# Redesigning a nanobody's interface, substitution by substitution

The target is the AKAP7 2'5' RNA ligase-like domain-containing protein from Clostridium grantii.

Target sequence: MGDIMNYYLVALIDENSYIKIQSLQKQLSDEYDLYDKLPMLHMTLEVIEDAELEKLIPSLHNIFKDTKKMKIKIKNGICFEPPFKSVNLKVENDENIKEFVYDVNHCLKSYNFKVRENVDDWDLHISLANTVFSKKEWLKNEFESACKYIMNLSYDIVPEITEIQLWKPINDDDEMVLFKQKLK

Starting nanobody, numbered sequentially along the chain: QVQLQESGGGLVQAGGSLRVSCAASGRGFSKLIMAWFRQAPGKEREFLAAMINEGFSLYGDSVRGRFTISRDYAKNSVDLQLDGLRPEDTAVYYCAALKGLRGLFEPEFQQYWGQGTQVTVSS

This is the structural model for those sequences.
């Protein structure tokens, strides 16, 4: 095990949408006894491997300083099989969000940061439940049950992305945040 | 201790619209998820829509885009707007109060039921 640390570049959504989606997150957590404290809802924009923060943080400022708020559409669920065992809301991949994610990915590559591959193939999502920082790893049959109803439901919600943050992967909402940028 | 009463059913032509309403009364209602189901003759009861909290609505795949659930907190009612009705939408429509999201698909979490209201769609 090396000392490689992954940093997570995330988008946060408007408060009204957050409260609605959090109610679904809370129902899942309560039904399967997953979390003592609900994780912050977010959409992961990118994963950045083993970066020098002194170079990364100014680069993020340059990328996002003029970025405007944008709406995303959520209509369906999506589940990721083991080892992830996650149930999620799928973010519809319209032209604006595609271009945004593509531009962020390529901008970070041009600054020589190690980022994820194949940006055009990503399934953008907001996770409702997974194994990260849960107080227990839910059973395969629990995951399958939750996935069944998340996948068989339709949603009609259009959150607005309002803030970008950079997180280190620790279970502390205050100390995990390394960078914040409210969008215009 | 929760009592549910549906209203608003009736006969409507194909392509038409109808609004069914569920009035709820009793103790403990605020902790339950309100949902609509239907049962056509010879078929199993089918989930249509649910309201989790203030304005977050969940829908079954079969009614995506045609039915809309809403809540009137002042009247303590949950309504289902039925648009674009087809003959296959003919069924008894039931209001239910659920113990959590598992009640969408698992009968032991479907705690209270109304008596149902008939919706008939003519061709």
């Amino acid at each position: 095990m090396g000392d490689i640390m992954n940093y997570y570049l995330v988008a946060l959504i408007d408060e009204n949408s957050y409260i609605k989606i959090q109610s679904l997150q809370k129902q899942l957590s309560d039904e399967y006894d997953l979390y003592d404290k609900l994780p912050m809802l977010h959409m992961t924009l990118e994963v950045i491997e083993d970066a020098e923060l002194e170079k990364l943080i100014p680069s993020l400022h340059n990328i996002f300083k003029d970025t405007k708020k944008m709406k995303i559409k959520i209509k369906n669920g999506i589940c990721f099989e083991p080892p992830f065992k996650s149930v999620n809301l799928k973010v519809e991949n319209d032209e604006n969000i595609k271009e945004f994610v593509y531009d962020v990915n390529h901008c970070l590559k041009s600054y020589n940061f190690k980022v994820r591959e194949n940006v055009d193939d990503w399934d953008l999502h907001i996770s409702l439940a997974n194994t990260v920082f849960s107080k227990k790893e839910w059973l395969k049959n629990e995951f399958e049950s939750a996935c069944k109803y998340i996948m068989n439901l339709s949603y009609d919600i259009v959150p607005e992305i309002t803030e970008i943050q950079l997180w280190k992967p620790i279970n502390d909402d205050d100390e995990m945040v390394l960078f914040k940028q409210k969008l215009k | 201790q929760v009592q549910l009463q549906e209203s608003g059913g009736g006969l409507v032509q194909a392509g038409g619209s109808l609004r069914v309403s569920c009035a709820a009364s009793g103790r403990g209602f605020s902790k339950l998820i309100m949902a609509w189901f239907r049962q056509a003759p010879g078929k199993e009861r089918e989930f249509l829509a649910a309201m989790i909290n203030e304005g977050f609505s969940l829908y079954g795949d079969s009614v995506r885009g045609r039915f809309t659930i809403s809540r009137d907190y002042a009247k303590n009612s949950v309504d289902l707007q039925l648009d674009g009705l087809r003959p296959e939408d003919t069924a008894v429509y039931y209001c239910a109060a659920l113990k959590g999201l598992r009640g969408l698909f698992e009968p032991e979490f479907q705690q209270y039921w109304g008596q149902g209201t008939q919706v008939t769609v003519s061709s």

All structures and binding effects here are computed predictions, so experiments might show something different.

## 1. Glutamate 54 to arginine

The first design changes the binder's glutamate 54 to arginine, reversing the charge of a CDR2 residue that only grazes the target's Lys20. The predicted outcome for binding is a decline, so the starting nanobody remains the running best.

The variant cannot be placed reliably on the target. Repulsion between arginine and Lys20 is a possible cause.

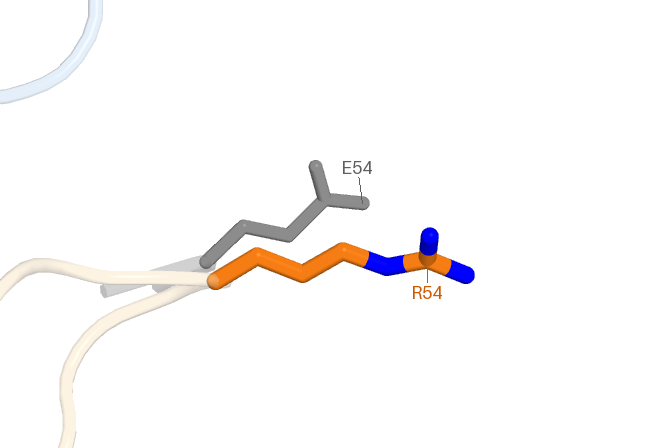
Glutamate 54 to arginine, with the old side chain gray and the new one orange; target residues, blue in other close-ups, are too distant to be drawn. In every panel, a dashed line is a polar contact in that particular model; a bond that most other predictions lack is treated as absent in the text.

## 2. Asparagine 53 to glycine and serine 57 to valine

In CDR2, Asn53 brushes the target's Ser23, while Ser57 lies at the edge of target Ser154 and Tyr155. The predicted affinity conferred by asparagine 53 to glycine with serine 57 to valine exceeds that of the running best, and both are carried forward.

The new residues make equally faint contacts, but their surroundings adjust. The binder's Glu54 gains a backbone hydrogen bond to target Ser23, and its Phe56 reaches target Leu89. Binder Leu101 replaces Arg102 in packing against target Glu31, while binder Ile52 leaves target Leu24. Glycine's flexibility may let CDR2 settle more favorably, though neither substitution is tested alone.

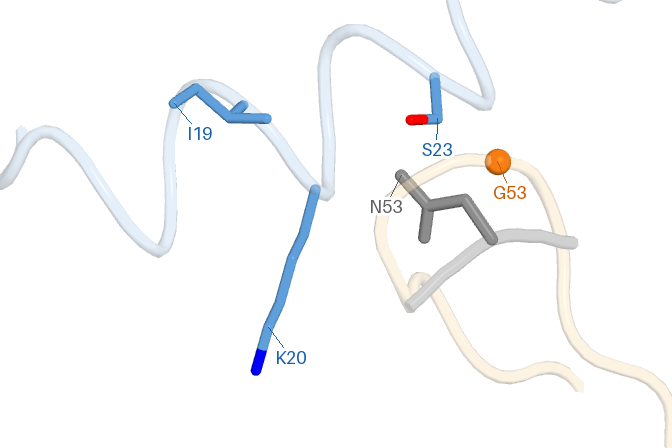
Asparagine 53 to glycine, with target Ile19, Lys20 and Ser23.

## 3. Isoleucine 33 to threonine and glycine 55 to glutamine

The binder's Ile33, in CDR1, rests against target Gln27, and its Gly55, in CDR2, just reaches target Lys20. Compared with the running best, isoleucine 33 to threonine plus glycine 55 to glutamine produces much looser predicted binding. Both are dropped.

No dependable arrangement of the complex emerges. Threonine offers less nonpolar surface, and glutamine may restrict a turn that needs glycine; either could be responsible.

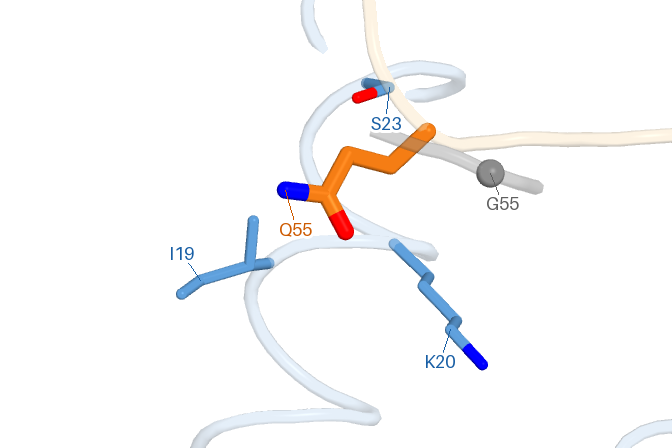
Glycine 55 to glutamine, with target Ile19, Lys20 and Ser23.

## 4. Isoleucine 52 to tryptophan

Ile52 in CDR2 packs against Ser23 on a target helix. With isoleucine 52 to tryptophan in place, predicted binding falls sharply, and isoleucine stays.

The modelled complex is too uncertain to show new contacts. Tryptophan's rigid double ring may need more room than the helix leaves.

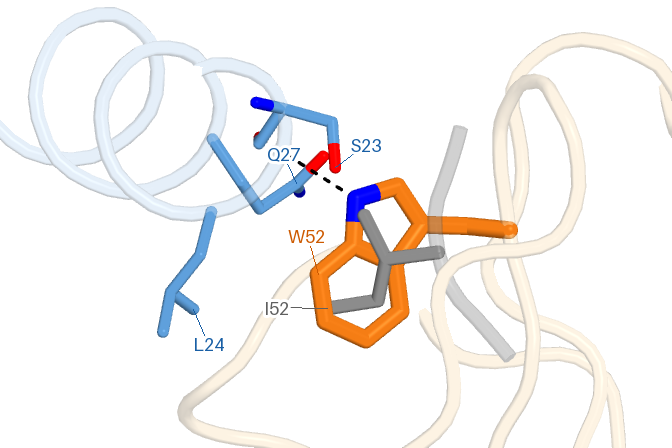
Isoleucine 52 to tryptophan, with target Ser23, Leu24 and Gln27.

## 5. Leucine 58 to isoleucine

This design changes leucine 58 to isoleucine in CDR2, where leucine lies against the target's loop residues Leu153 and Tyr155. The predicted outcome is an improvement in binding, and Ile58 joins the running best.

Isoleucine touches the same residues, so the contacts do not explain the gain. Its branching nearer the backbone might favor an extended conformation while preserving hydrophobic packing.

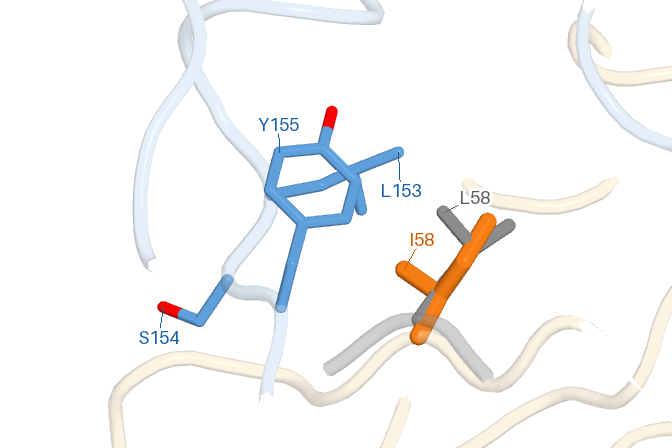
Leucine 58 to isoleucine, with target Leu153, Ser154 and Tyr155.

## 6. Glycine 53 to arginine and phenylalanine 56 to leucine

The binder's Gly53 skims target Ser23, while its Phe56 nestles among target Lys20, Ile21, Leu24, Leu89 and Tyr155. The computed affinity conferred by glycine 53 to arginine with phenylalanine 56 to leucine trails far behind that of the running best. Neither is kept.

Leu56 touches only Leu24 and Ile157 of the target. The binder's Arg53 and Arg102 gain backbone hydrogen bonds to target Ser23 and Glu31, respectively, but its Glu54 loses the bond to Ser23 and its Leu101 stops packing against Glu31. Leucine may underfill the pocket, although arginine could also account for the decline.

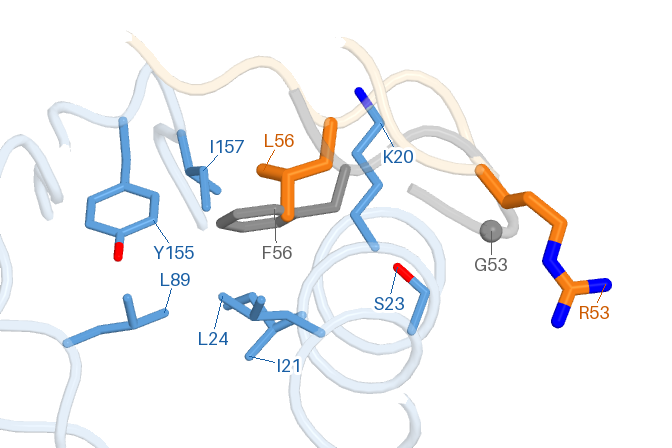
Phenylalanine 56 to leucine and glycine 53 to arginine, with target residues including Ser23, Leu24, Leu89 and Ile157.

## 7. Isoleucine 52 to tryptophan, with Ile58 present

Isoleucine 52 to tryptophan now enters the binder carrying Ile58, again replacing a side chain that rests on target Ser23. Compared with the running best, it produces far looser modelled binding and is discarded.

The binder's placement is again unreliable. Whatever Ile58 contributes, it does not appear to offset the bulky ring.

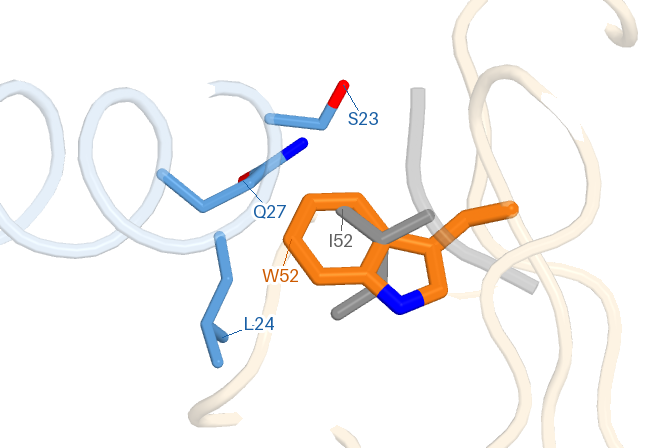
Isoleucine 52 to tryptophan, beside target Ser23, Leu24 and Gln27.

## 8. Glycine 53 to arginine

The binder's Gly53 has only a glancing contact with target Ser23. With glycine 53 to arginine alone in place, predicted binding falls steeply, so glycine is retained.

There is no trustworthy structure to inspect, but arginine may crowd the helix or restrict the loop. Because it is damaging by itself, the decline in design 6 cannot simply be blamed on Leu56.

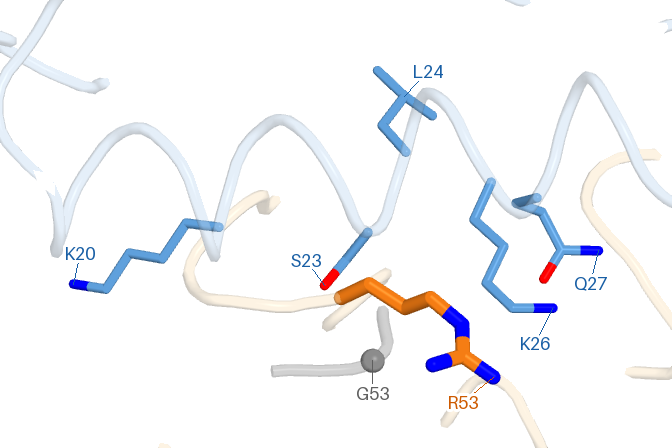
Glycine 53 to arginine, laid onto the earlier design's pose, with target Lys20, Ser23, Leu24, Lys26 and Gln27.

## 9. Glutamate 54 to serine and leucine 101 to valine

Two binder substitutions come together: glutamate 54 to serine and leucine 101 to valine. Glu54 touches target Ile19 and has a backbone hydrogen bond to Ser23; Leu101, in CDR3, lies along target Leu24, Gln27, Leu28 and Glu31. The predicted outcome is a large decline in binding, leaving the running best unchanged.

Ser54 keeps the backbone bond and adds another hydrogen bond to Ser23, while binder Phe56 reaches target Ile157. Val101 retains a backbone hydrogen bond to Glu31 but packs only against Gln27. Lost hydrophobic packing plausibly outweighs the added bond, though the two effects are not separated.

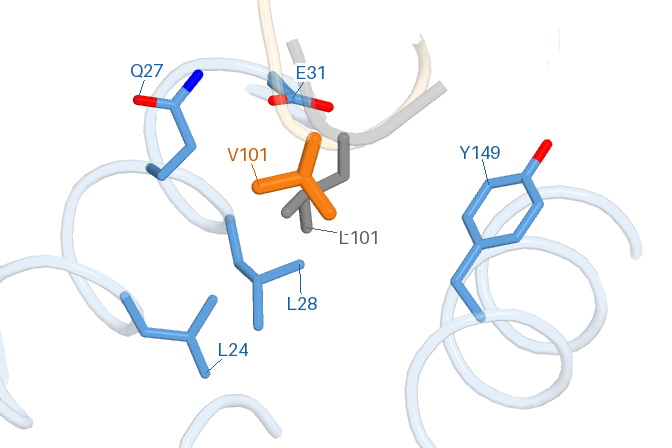
Leucine 101 to valine, with target Leu24, Gln27, Leu28, Glu31 and Tyr149.

## 10. Isoleucine 33 to valine and isoleucine 52 to leucine

The binder's Ile33 and Ile52 meet the target helix at Gln27 and Ser23, respectively. The expected affinity conferred by isoleucine 33 to valine with isoleucine 52 to leucine trails that of the running best, so both isoleucines remain.

Val33 scarcely reaches Gln27, while Leu52 adds target Leu24. Binder Phe56 trades target Leu89 for Ile157, and binder Glu54 loses its bond to Ser23. Target Glu31 loses packing from binder Leu101 but gains a backbone hydrogen bond with Arg102. Even conservative changes in shape seem able to unsettle neighboring contacts.

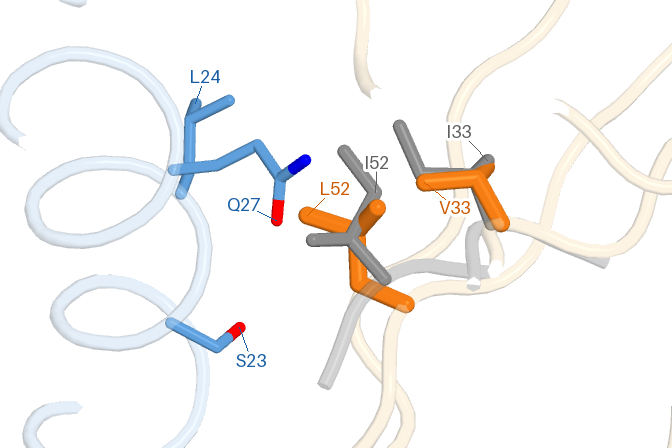
Isoleucine 52 to leucine and isoleucine 33 to valine, with target Ser23, Leu24 and Gln27.

## 11. Isoleucine 52 to threonine

Isoleucine 52 to threonine makes the binder side chain lying against target Ser23 smaller and polar. Compared with the running best, it produces much looser predicted binding and is set aside.

Thr52 hydrogen-bonds to Ser23, but binder Glu54 exchanges its own bond there for simple packing. Among other shifts, binder Leu101 and Phe105 lose packing against target Glu31 and Asn152, respectively. A buried hydroxyl must give up its bonds to water, so the new bond may not repay the loss of isoleucine's fit.

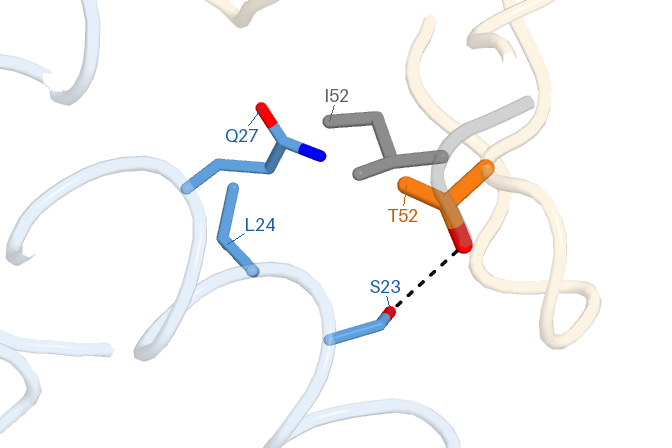
Isoleucine 52 to threonine, with target Ser23, Leu24 and Gln27.

## 12. Isoleucine 58 to asparagine and phenylalanine 105 to tyrosine

The binder's Ile58 covers target Leu153 and Tyr155, and Phe105 in CDR3 meets target Tyr149, Asn152 and Leu153. With isoleucine 58 to asparagine and phenylalanine 105 to tyrosine in place, computed binding falls greatly. Neither is carried forward.

The binder shifts, bringing Asn58 against target Asn152 and Tyr105 against target Lys148 and Tyr149. New backbone hydrogen bonds form, but the binder's Phe47, Ile52 and Glu54 lose packing against target Leu153, Ser23 and Ile19, respectively. Added polarity probably suits the hydrophobic patch around Leu153 poorly, though each substitution's share is unknown.

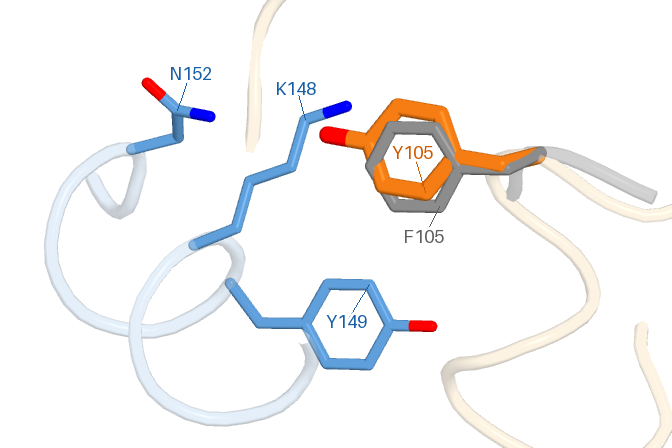
Phenylalanine 105 to tyrosine, with the old binder laid onto the new pose beside target Lys148, Tyr149 and Asn152.

## 13. Phenylalanine 56 to methionine and valine 57 to alanine

The binder receives phenylalanine 56 to methionine and valine 57 to alanine. Phe56 occupies the pocket formed by target Lys20, Ile21, Leu24, Leu89 and Tyr155, while Val57 grazes target Ser154 and Tyr155. The predicted outcome for binding is an improvement, making this the running best.

Met56 keeps the pocket contacts except Leu89, and Ala57 remains peripheral. The contacts alone do not explain the gain. Flexible methionine may fit with less strain, but alanine could also contribute.

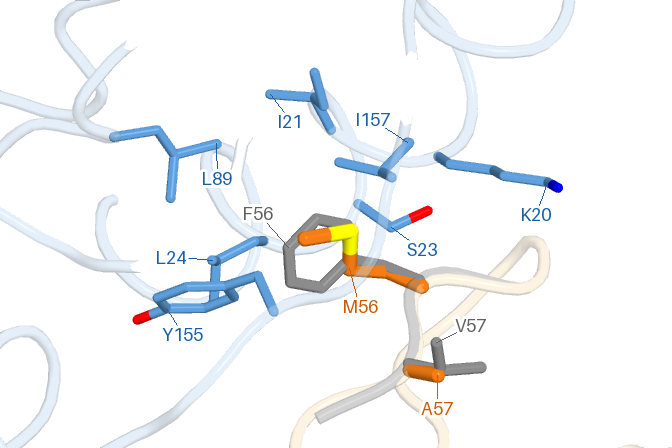
Phenylalanine 56 to methionine and valine 57 to alanine, with target residues including Lys20, Ile21, Leu24, Leu89 and Tyr155.

## 14. Isoleucine 52 to tryptophan and methionine 56 to phenylalanine

The binder's Ile52 sits on target Ser23, and its Met56 contacts target Lys20, Ile21, Leu24 and Tyr155. The modelled affinity conferred by isoleucine 52 to tryptophan with methionine 56 to phenylalanine lags far behind that of the running best, and both are rejected.

The complex has no convincing predicted geometry. Tryptophan is the likelier cause, since earlier designs accommodate Phe56.

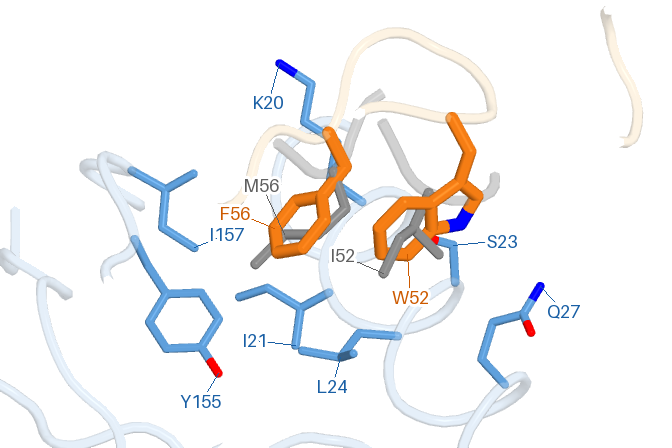
Methionine 56 to phenylalanine and isoleucine 52 to tryptophan, with target residues including Ile21, Ser23, Leu24 and Tyr155.

## 15. Isoleucine 52 to tryptophan, with Met56 present

Here isoleucine 52 to tryptophan replaces the binder side chain facing target Ser23 while leaving the binder's Met56 intact. Compared with the running best, it produces far looser predicted binding, so Ile52 stays.

This time the contacts can be read: Trp52 leans on target Leu24 instead, and binder Glu54 loses its backbone hydrogen bond to Ser23. This suggests that the ring disturbs how CDR2 sits on the helix.

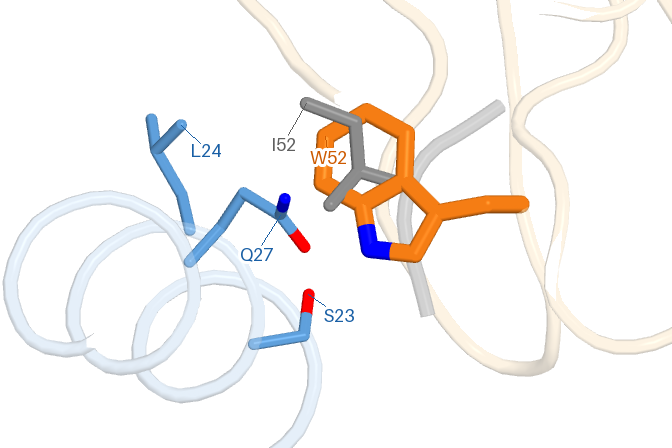
Isoleucine 52 to tryptophan, near target Ser23, Leu24 and Gln27.

## 16. Glycine 100 to arginine

Gly100 in CDR3 lightly contacts the target's Gln27 and Glu31. With glycine 100 to arginine in place, expected binding falls sharply, and the running best stands.

Arginine could in principle pair with Glu31, but no reliable binding arrangement is found. The loop may need glycine's small size or backbone freedom to position the neighboring Leu101.

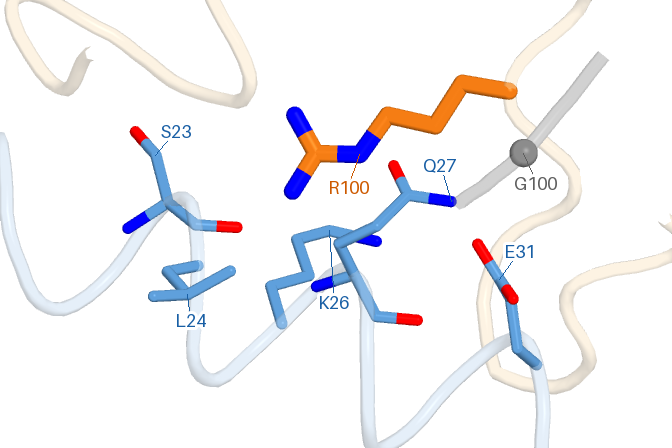
Glycine 100 to arginine, laid onto the earlier design's pose, with target Ser23, Leu24, Lys26, Gln27 and Glu31.

## The overall best design

Design 13 is the overall best, with predicted binding far better than the start. Its net substitutions all lie in CDR2: asparagine 53 to glycine, phenylalanine 56 to methionine, serine 57 to alanine and leucine 58 to isoleucine.

Final sequence: QVQLQESGGGLVQAGGSLRVSCAASGRGFSKLIMAWFRQAPGKEREFLAAMIGEGMAIYGDSVRGRFTISRDYAKNSVDLQLDGLRPEDTAVYYCAALKGLRGLFEPEFQQYWGQGTQVTVSS

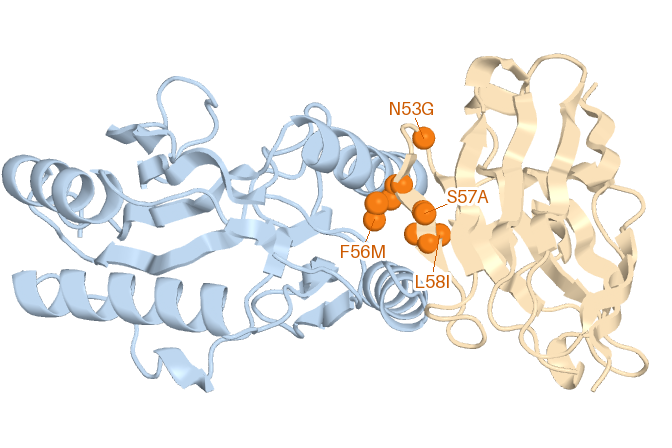
The final complex, with the target pale blue, the binder pale orange and side chains that differ from the start as orange spheres.

## What this target wants from a binder

The predictions favor well-fitted hydrophobic side chains: methionine at binder position 56, among target Lys20, Ile21, Leu24 and Tyr155; isoleucine at 58, against Tyr155; and leucine at 101, along the target helix from Leu24 to Glu31. Binder Ile33 and Ile52 support that helix, Phe47 and Leu104 cover target Leu153, and binder Arg102 and Phe105 meet target Tyr149.

Hydrogen bonds frame this packing. The binder's Glu54 and Leu101 make backbone bonds to target Ser23 and Glu31, respectively, while its Tyr59, Asp61 and Arg64, none of them varied, bond to target Ser154.

The predictions also favor glycine at binder positions 53 and 100, and isoleucine at 52 over both tryptophan and threonine. They disfavor arginine at 53, 54 and 100. Paired substitutions suggest, less firmly, avoiding shorter side chains at 33 and 101 and added polarity at 58 and 105. On this surface, preserving the existing fit is predicted to matter more than adding a hydrogen bond.